Side-chain replacements in a minibinder against a poppy Myb/SANT-like protein

The starting design was a 65-residue minibinder that laid its four strands and their loops across a largely helical face of the target, a Myb/SANT-like domain-containing protein from Papaver somniferum.

Target sequence: MAAFSTEEDVALIRAFYVVASEPLIGREMEGRVFWNRILEEFRASFGNNIERSTKSIQCRFTILKQNVKRYVGHVRVRCRGMAAGGYNVATAYHLGQAAYEEEGKIWRHGAVFEILKTQFGREYDPEFFHPPFKGNPEDGAEA

Starting design: LNIVSTVIQIGDNLVDIFYDKISGKYMVLVIDLTKDEEDVDGLKSFQVDLNKEELIKFLEELKKQ

The two are predicted to dock like this:
Amino acid sequence: MAAFSTEEDVALIRAFYVVASEPLIGREMEGRVFWNRILEEFRASFGNNIERSTKSIQCRFTILKQNVKRYVGHVRVRCRGMAAGGYNVATAYHLGQAAYEEEGKIWRHGAVFEILKTQFGREYDPEFFHPPFKGNPEDGAEA
Amino acid sequence: LNIVSTVIQIGDNLVDIFYDKISGKYMVLVIDLTKDEEDVDGLKSFQVDLNKEELIKFLEELKKQ
């Protein structure tokens, strides 16, 4: 079976977001129904001219999340070290990528990462700092 | 997204846990990791629906391996 291309990975993440964001459809969105809907959306991105199973896209989605999570963790450590280290955010990304690759994988999921960072919340945003640097009352100030 | 799952690695297994608020059960996908994760058809995986108690026992059993 051919490996997933970057275009397929991106389409998969976007399809997941579309289906997961549907506010009401709900109840039959566990197990097979949820992933069947994602598969439909995924295939539509290619004019229904692509052959992947629900099992394939489920497994790929989980693998993509894990790989991005590891990358984000490495970059976040470096983002938090910028002041002490005297380097900028671009360097933090380079150092984070190097740390990720030291663990034995080549970093190749930049396009997927950008989507997860912008659309899936703070879990995937290594630059987000909850404001611990300043007892700033306004940041947690929903008292 | 509130339905985004938790992915953890336990030994050679990736475990992706989705909570379904309607059923009150956890949908658990288990992927047996290989060096070539790009061979999606060669990956061994299964899915199971577990309540909280069953999930805890399942994760404990995985850790023993």

In the middle of the interface, binder L14, D16 and I31 gathered around target T62. Binder L1 rested among target Y17, A20 and F120, while an acidic binder loop reached target R60 and K105. All structures and binding outcomes were computed rather than measured, reflecting a prediction model's assessment of each variant's interface.

1. The first candidate changed D to E at position 16, in the second strand, where the aspartate hydrogen-bonded to target T62 and formed a salt bridge with K65. The modelled interaction got weaker. Glutamate kept both partners, but binder I3 and V7 lost contacts, so the longer side chain may have nudged the first strand out of place.

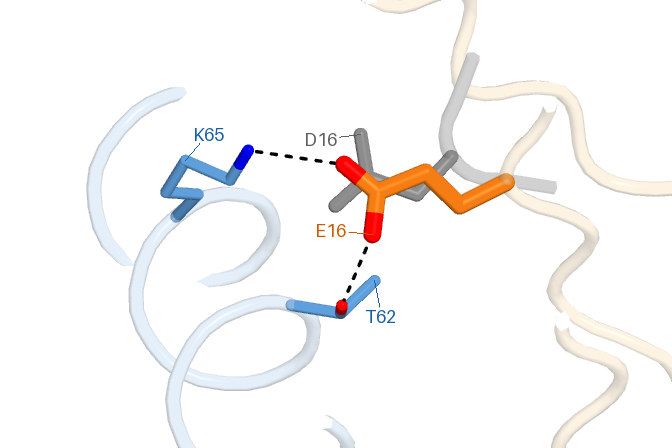
D to E at position 16 beside target T62 and K65, with the old side chain gray, the new one orange and target residues blue. Throughout, dashed lines are the polar contacts of just the one model drawn; some don't hold up in repeat predictions, and the text doesn't count them.

2. Next came L to Q at position 29, where the third-strand leucine lay against target Q58. This was predicted to boost binding, and the candidate became the current lead. Glutamine kept that contact and added hydrogen bonds to target T62 and the backbone of Q58. Its amide probably satisfied polar groups that leucine could only cover.

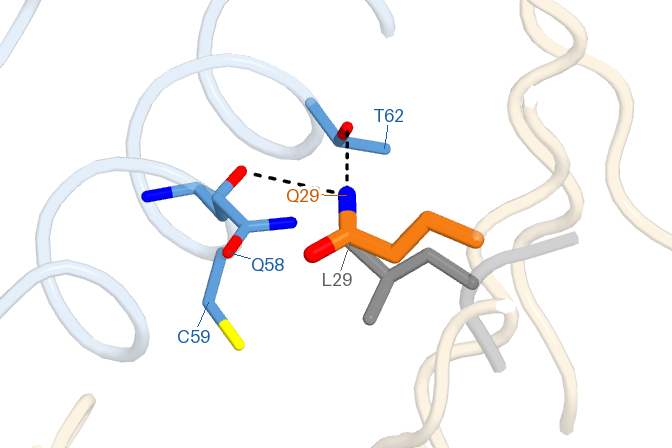
L to Q at position 29, with target Q58, C59 and T62.

3. I to Y at position 22 replaced a loop residue that leaned on target R27. By the model, this candidate was far less likely to bind. Tyrosine hydrogen-bonded to target E22 and met L24, V33 and F34, but the binder shifted and its N2 lost hydrogen bonds to the target backbone. Making room for the ring apparently cost more than it returned.

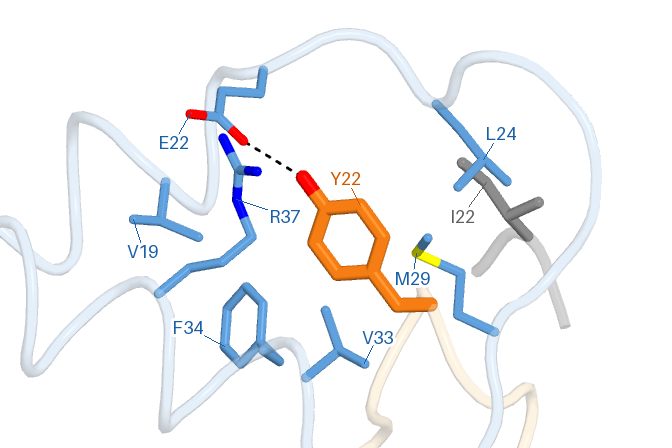
I to Y at position 22 near target E22, L24, V33 and F34, with the old binder laid onto the new pose.

4. This candidate combined N to Y at position 2, L to W at position 14 and F to L at position 18. Binder N2 had bonded to the backbone of target A20 and E22; on the second strand, L14 had touched target T62, I63 and Q66, and F18 the aromatic F16, W35 and F61. Predicted binding diminished. Tyrosine kept the A20 bond, tryptophan retained only Q66, and leucine traded F61 for F34. Poorer packing was plausible, though no single replacement could be blamed.

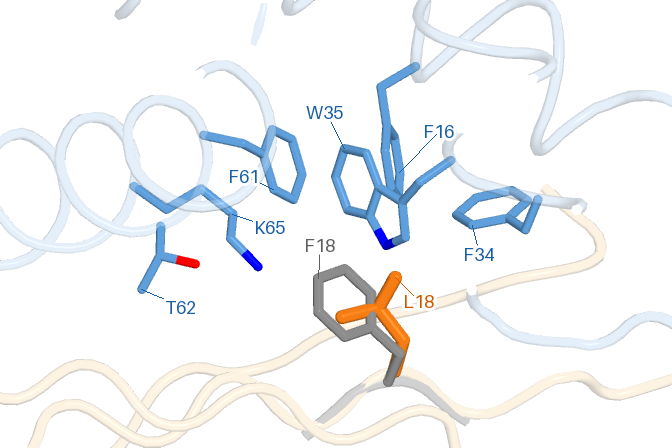
F to L at position 18, among target F16, F34, W35 and F61.

5. I to V at position 31 trimmed a third-strand residue lying on target C59 and T62. The modelled interaction was essentially unchanged, and the current lead stayed. Valine reached the same partners, suggesting that the extra methyl group was dispensable.

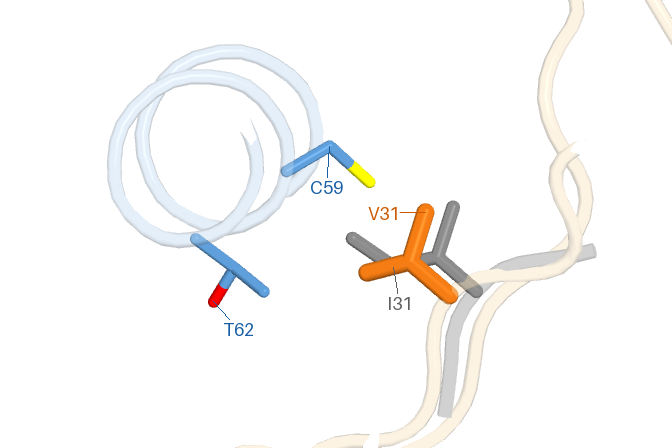
I to V at position 31, with target C59 and T62.

6. L to F at position 1 came with Q to M at position 9 and S to D at position 23. The leucine had nestled among target Y17, A20, S21 and F120, while the glutamine grazed Q66 and the serine G26 and R27. The set was predicted to diminish binding. Phenylalanine kept the same neighbours, the other two stayed peripheral, and binder V7 lost target T62. These contacts offered no clear explanation.

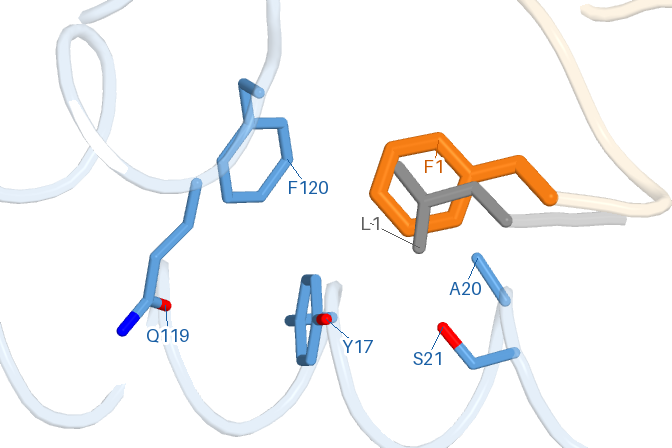
L to F at position 1, with target Y17, A20, S21 and F120.

7. The replacements here were L to N at position 14, M to T at position 27 and E to F at position 38. The leucine had covered target T62, I63 and Q66, the methionine had met G31 and F34, and the glutamate had brushed A3. The modelled interaction got much weaker. Phenylalanine settled against A3, but asparagine and threonine hardly reached the target. Lost hydrophobic packing across the sheet was a likely cause.

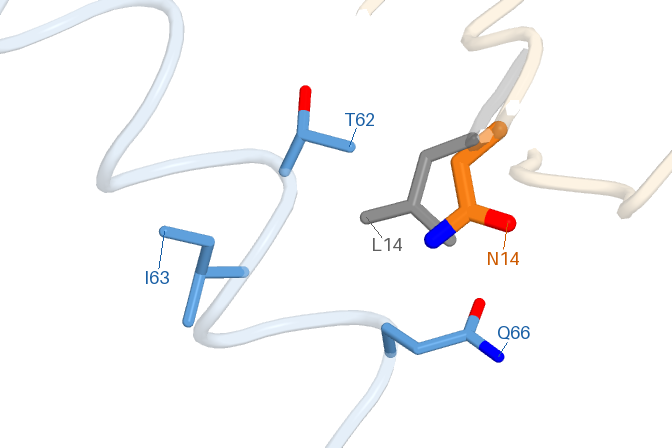
L to N at position 14, facing target T62, I63 and Q66.

8. Along the first strand came I to M at position 3, S to R at position 5 and Q to K at position 9. The isoleucine had touched target M29 and F34, the serine had hydrogen-bonded to K65, and the glutamine had skimmed Q66. Predicted binding fell sharply, and the model could not place the binder reliably. Added positive charge near target K65 may have been repelled, but there were no dependable contacts to check.

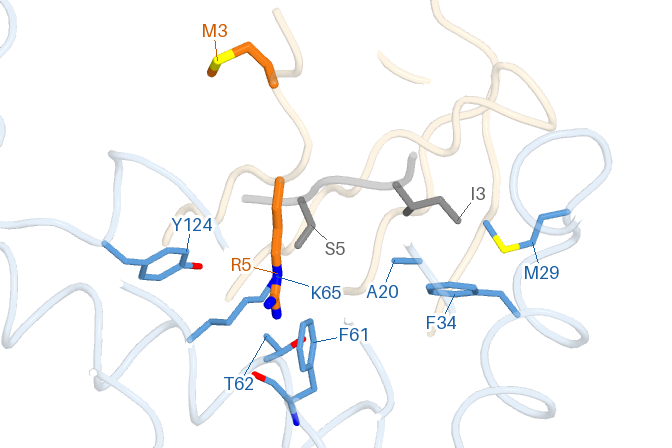
I to M at position 3 and S to R at position 5, laid onto the earlier pose near target M29, F34 and K65.

9. This candidate carried M to G at position 27, I to M at position 31 and E to R at position 37. Binder M27 had contacted target G31 and F34, and I31 target C59 and T62; the loop glutamate had engaged I63, N67 and K105. The model made binding far less likely. The new methionine added I63, but glycine held no lasting contact and arginine sat near the positive K105. Lost packing and charge repulsion could both have contributed.

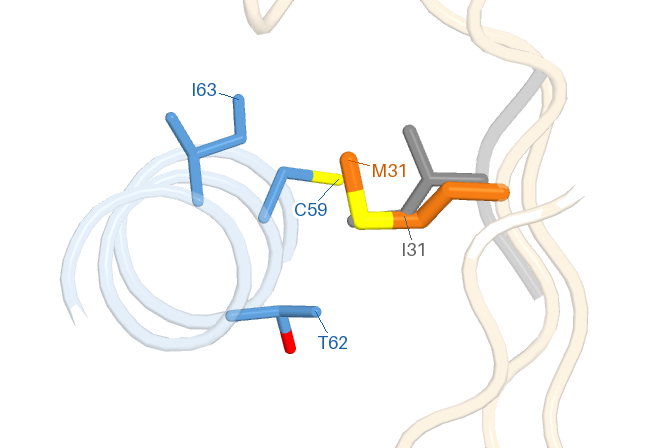
I to M at position 31, with target C59, T62 and I63.

10. I to M at position 31 returned, over target C59 and T62, with V to W at position 40 and D to Y at position 41. The loop valine had touched target F4 and S56, and the aspartate had bonded to K55 and S56. Predicted binding held level, and the replacements were not kept. Methionine again reached I63 and tyrosine met target M1, F4 and C59, while tryptophan found no stable partner. Gains and losses may have cancelled.

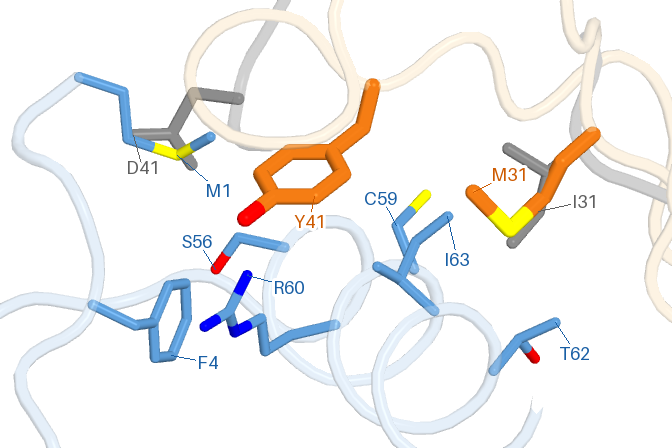
D to Y at position 41 and I to M at position 31 near target M1, F4, C59 and I63, with the old binder laid onto the new pose.

11. L to S at position 1 was joined by D to W at position 16 and D to W at position 41. The leucine had sat by target Y17 and F120, binder D16 had bonded to T62 and K65, and binder D41 to K55 and S56. Together they were predicted to diminish binding greatly. No trustworthy arrangement emerged, perhaps because a hydrophobic contact was removed while bulky rings displaced small polar groups.

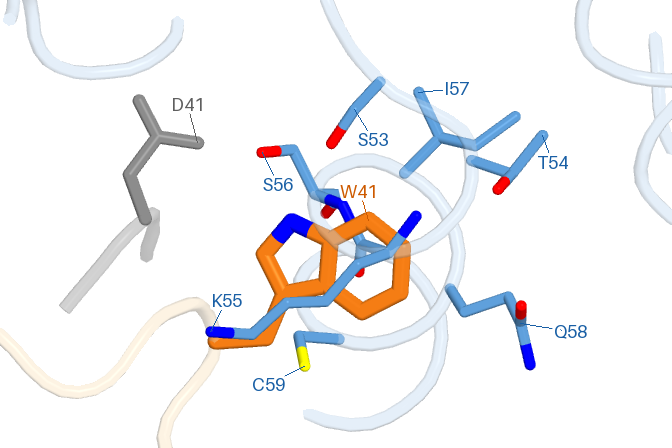
D to W at position 41, laid onto the earlier pose near target K55, S56 and C59.

12. Q to E at position 9 put a charge on a first-strand residue that only grazed target Q66. The candidate was about as likely to bind, by the model, and the current lead remained. Glutamate formed a salt bridge with target R70, but at the rim of an interface, where water competes, such a pair probably added little.

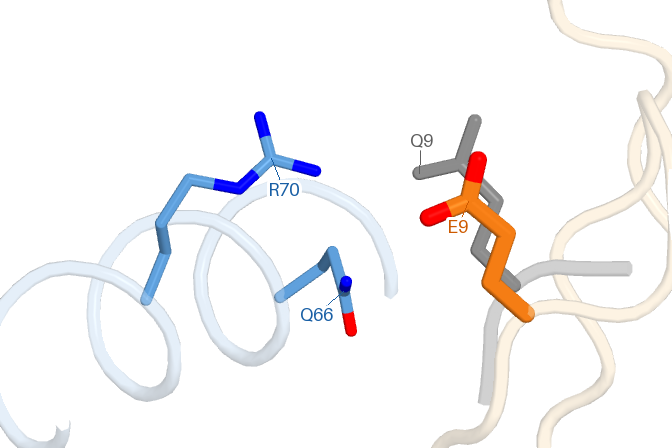
Q to E at position 9, with target Q66 and R70.

13. L to F at position 1 was then tried alone, at the site lined by target Y17, A20, S21 and F120. The modelled interaction weakened. As in candidate 6, those neighbours stayed and binder V7 lost target T62, so this replacement could have accounted for that earlier result. The rigid ring may have fitted less well, though the contacts did not show how.

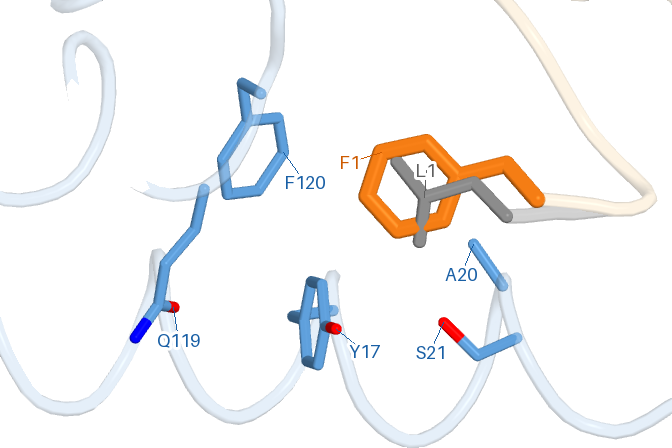
L to F at position 1, beside target Y17, A20, Q119 and F120.

14. Q to E at position 9 and I to V at position 31 were combined with V to P at position 48. The glutamine had skimmed target Q66, the isoleucine had covered C59 and T62, and the loop valine had lacked a consistent partner. The combination was predicted to boost binding and became the current lead. Proline lay against target G31 and R32, with a backbone hydrogen bond to G31; binder V31 added target I63, and E9 stayed marginal. Since the other replacements had been neutral singly, proline may have helped seat the loop, but it was never tested alone.

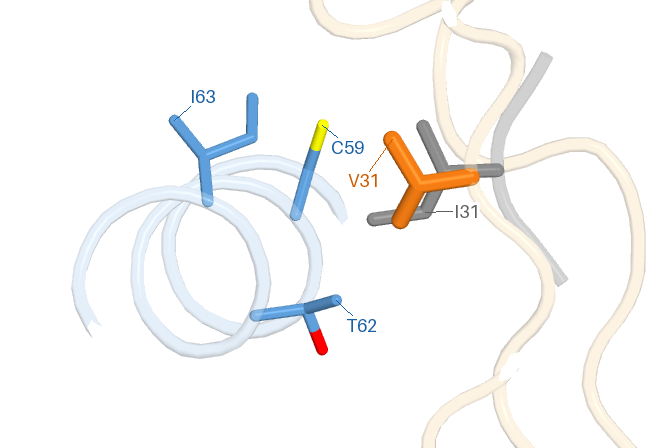
I to V at position 31, with target C59, T62 and I63.

15. P to H at position 48 replaced that proline beside target G31 and R32. Predicted binding scarcely moved, and proline was retained. Histidine still touched G31 but gave up R32 and the backbone bond, which suggested that neither was essential.

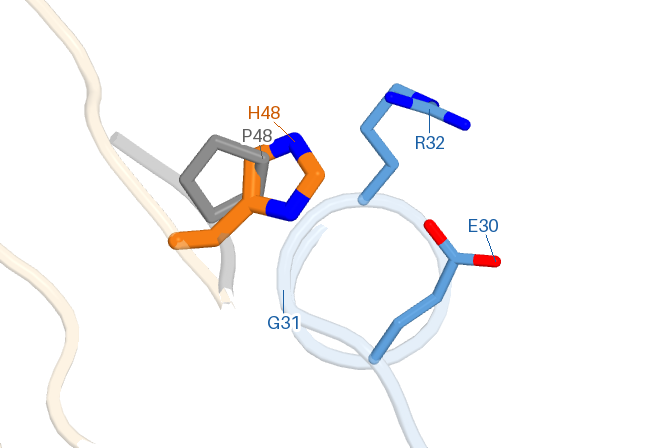
P to H at position 48, with target E30, G31 and R32.

16. Q to Y at position 29 replaced a glutamine that by then hydrogen-bonded to target W35, Q58 and T62. The modelled interaction stayed about as strong, leaving the current lead in place. Tyrosine lay against W35 and Q58 and kept the bonds to T62 and the Q58 backbone, so its hydroxyl apparently stood in for the amide.

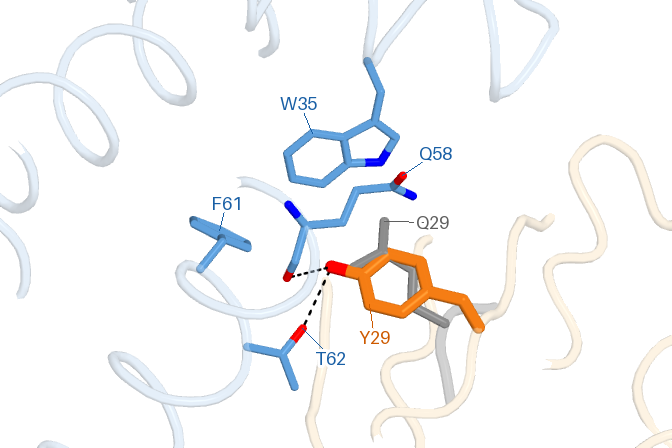
Q to Y at position 29, with target W35, Q58, F61 and T62.

17. This candidate made L to I at position 1, F to I at position 18 and E to D at position 37. The leucine had occupied the target's Y17 and F120 patch, the phenylalanine had met F16, W35 and F61, and the glutamate had paired with R60 and K105. The model saw little difference in binding, and none was carried forward. Binder I1 kept most neighbours, I18 kept only target W35, and D37 still paired with target K105. Preserving hydrophobicity and charge probably softened the changes.

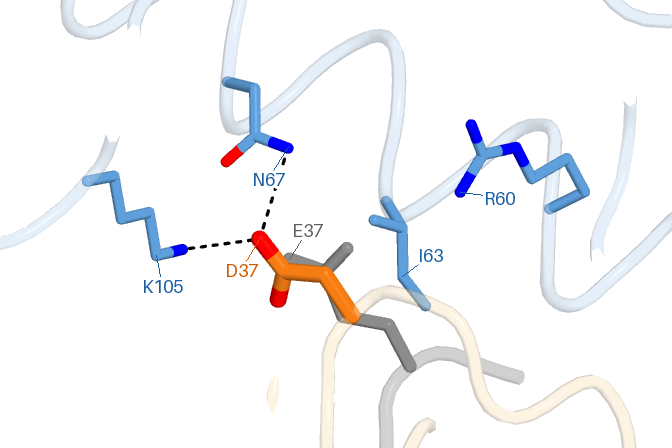
E to D at position 37, with target R60, I63, N67 and K105.

18. Q to F at position 29 again replaced the glutamine bonded to target W35, Q58 and T62. This candidate was less likely to bind, by the model. Phenylalanine rested on W35 and Q58 but made no hydrogen bonds. Because it differed from tyrosine only by the hydroxyl, the comparison pointed to a preference for a polar tip.

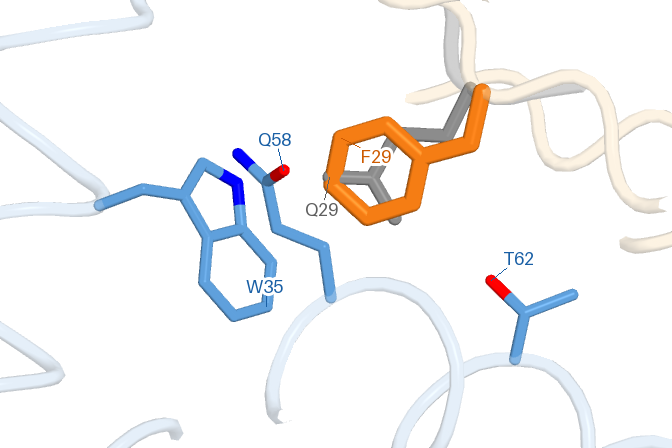
Q to F at position 29, with target W35, Q58 and T62.

19. I to E at position 3 came with L to K at position 14 and I to K at position 22. Binder I3 had contacted target A20 and F34, L14 had covered target T62, I63 and Q66, and I22 had brushed the target loop around L24. The modelled interaction got far weaker. Glutamate made no steady contact, binder K14 lost target I63, K22 stayed peripheral, and N2 lost its bonds to the target backbone. Charges probably suited the hydrophobic sites poorly, though their separate effects were unknown.

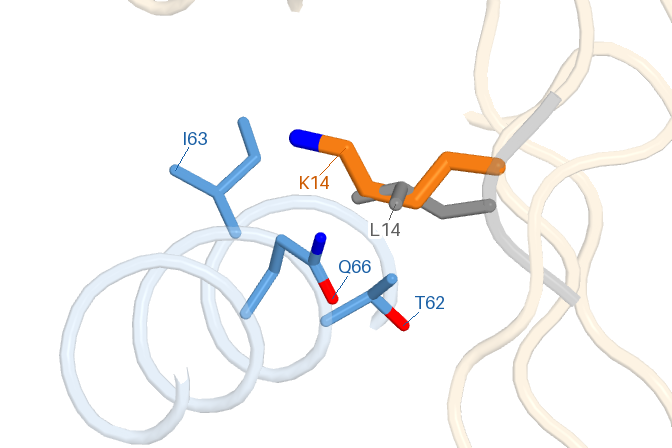
L to K at position 14, with target T62, I63 and Q66.

The best design overall was candidate 14, which by the model was far more likely to bind than the start. It carried Q to E at position 9, L to Q at position 29, I to V at position 31 and V to P at position 48.

Final design: LNIVSTVIEIGDNLVDIFYDKISGKYMVQVVDLTKDEEDVDGLKSFQPDLNKEELIKFLEELKKQ

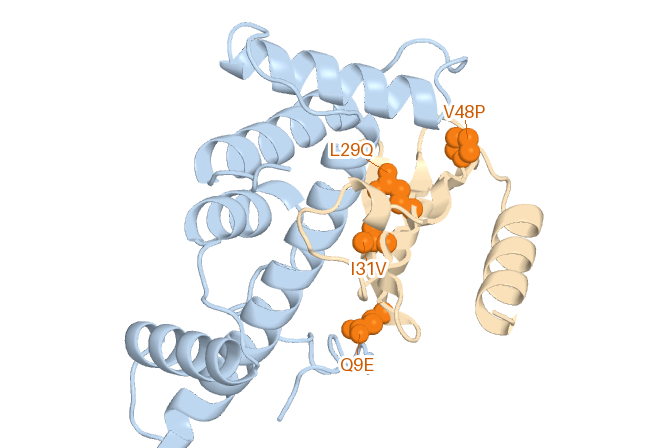
The whole final complex, with the target pale blue, the binder pale orange and side chains that differ from the start as orange spheres.

The predictions favored a hydrophobic sheet with precisely placed polar groups. The clearest preference was at binder position 29, for a side chain able to hydrogen-bond to target T62 and the Q58 backbone: glutamine or tyrosine rather than leucine or phenylalanine. Nearby, position 16 favored aspartate over glutamate opposite target T62 and K65. Around these, binder positions 3, 14, 18, 27 and 31 supplied hydrophobic packing, with valine sufficient at 31.

Toward the edges, the predictions favored an aliphatic residue at binder position 1, backbone pairing with target A20, an acid at binder position 37 facing target K105, and proline or histidine at binder position 48 against target G31. They disfavored phenylalanine at position 1 and tyrosine at 22. On the less certain evidence of combined replacements, they also disfavored making the hydrophobic positions polar or charged, and placing positive charge near target K65 or K105.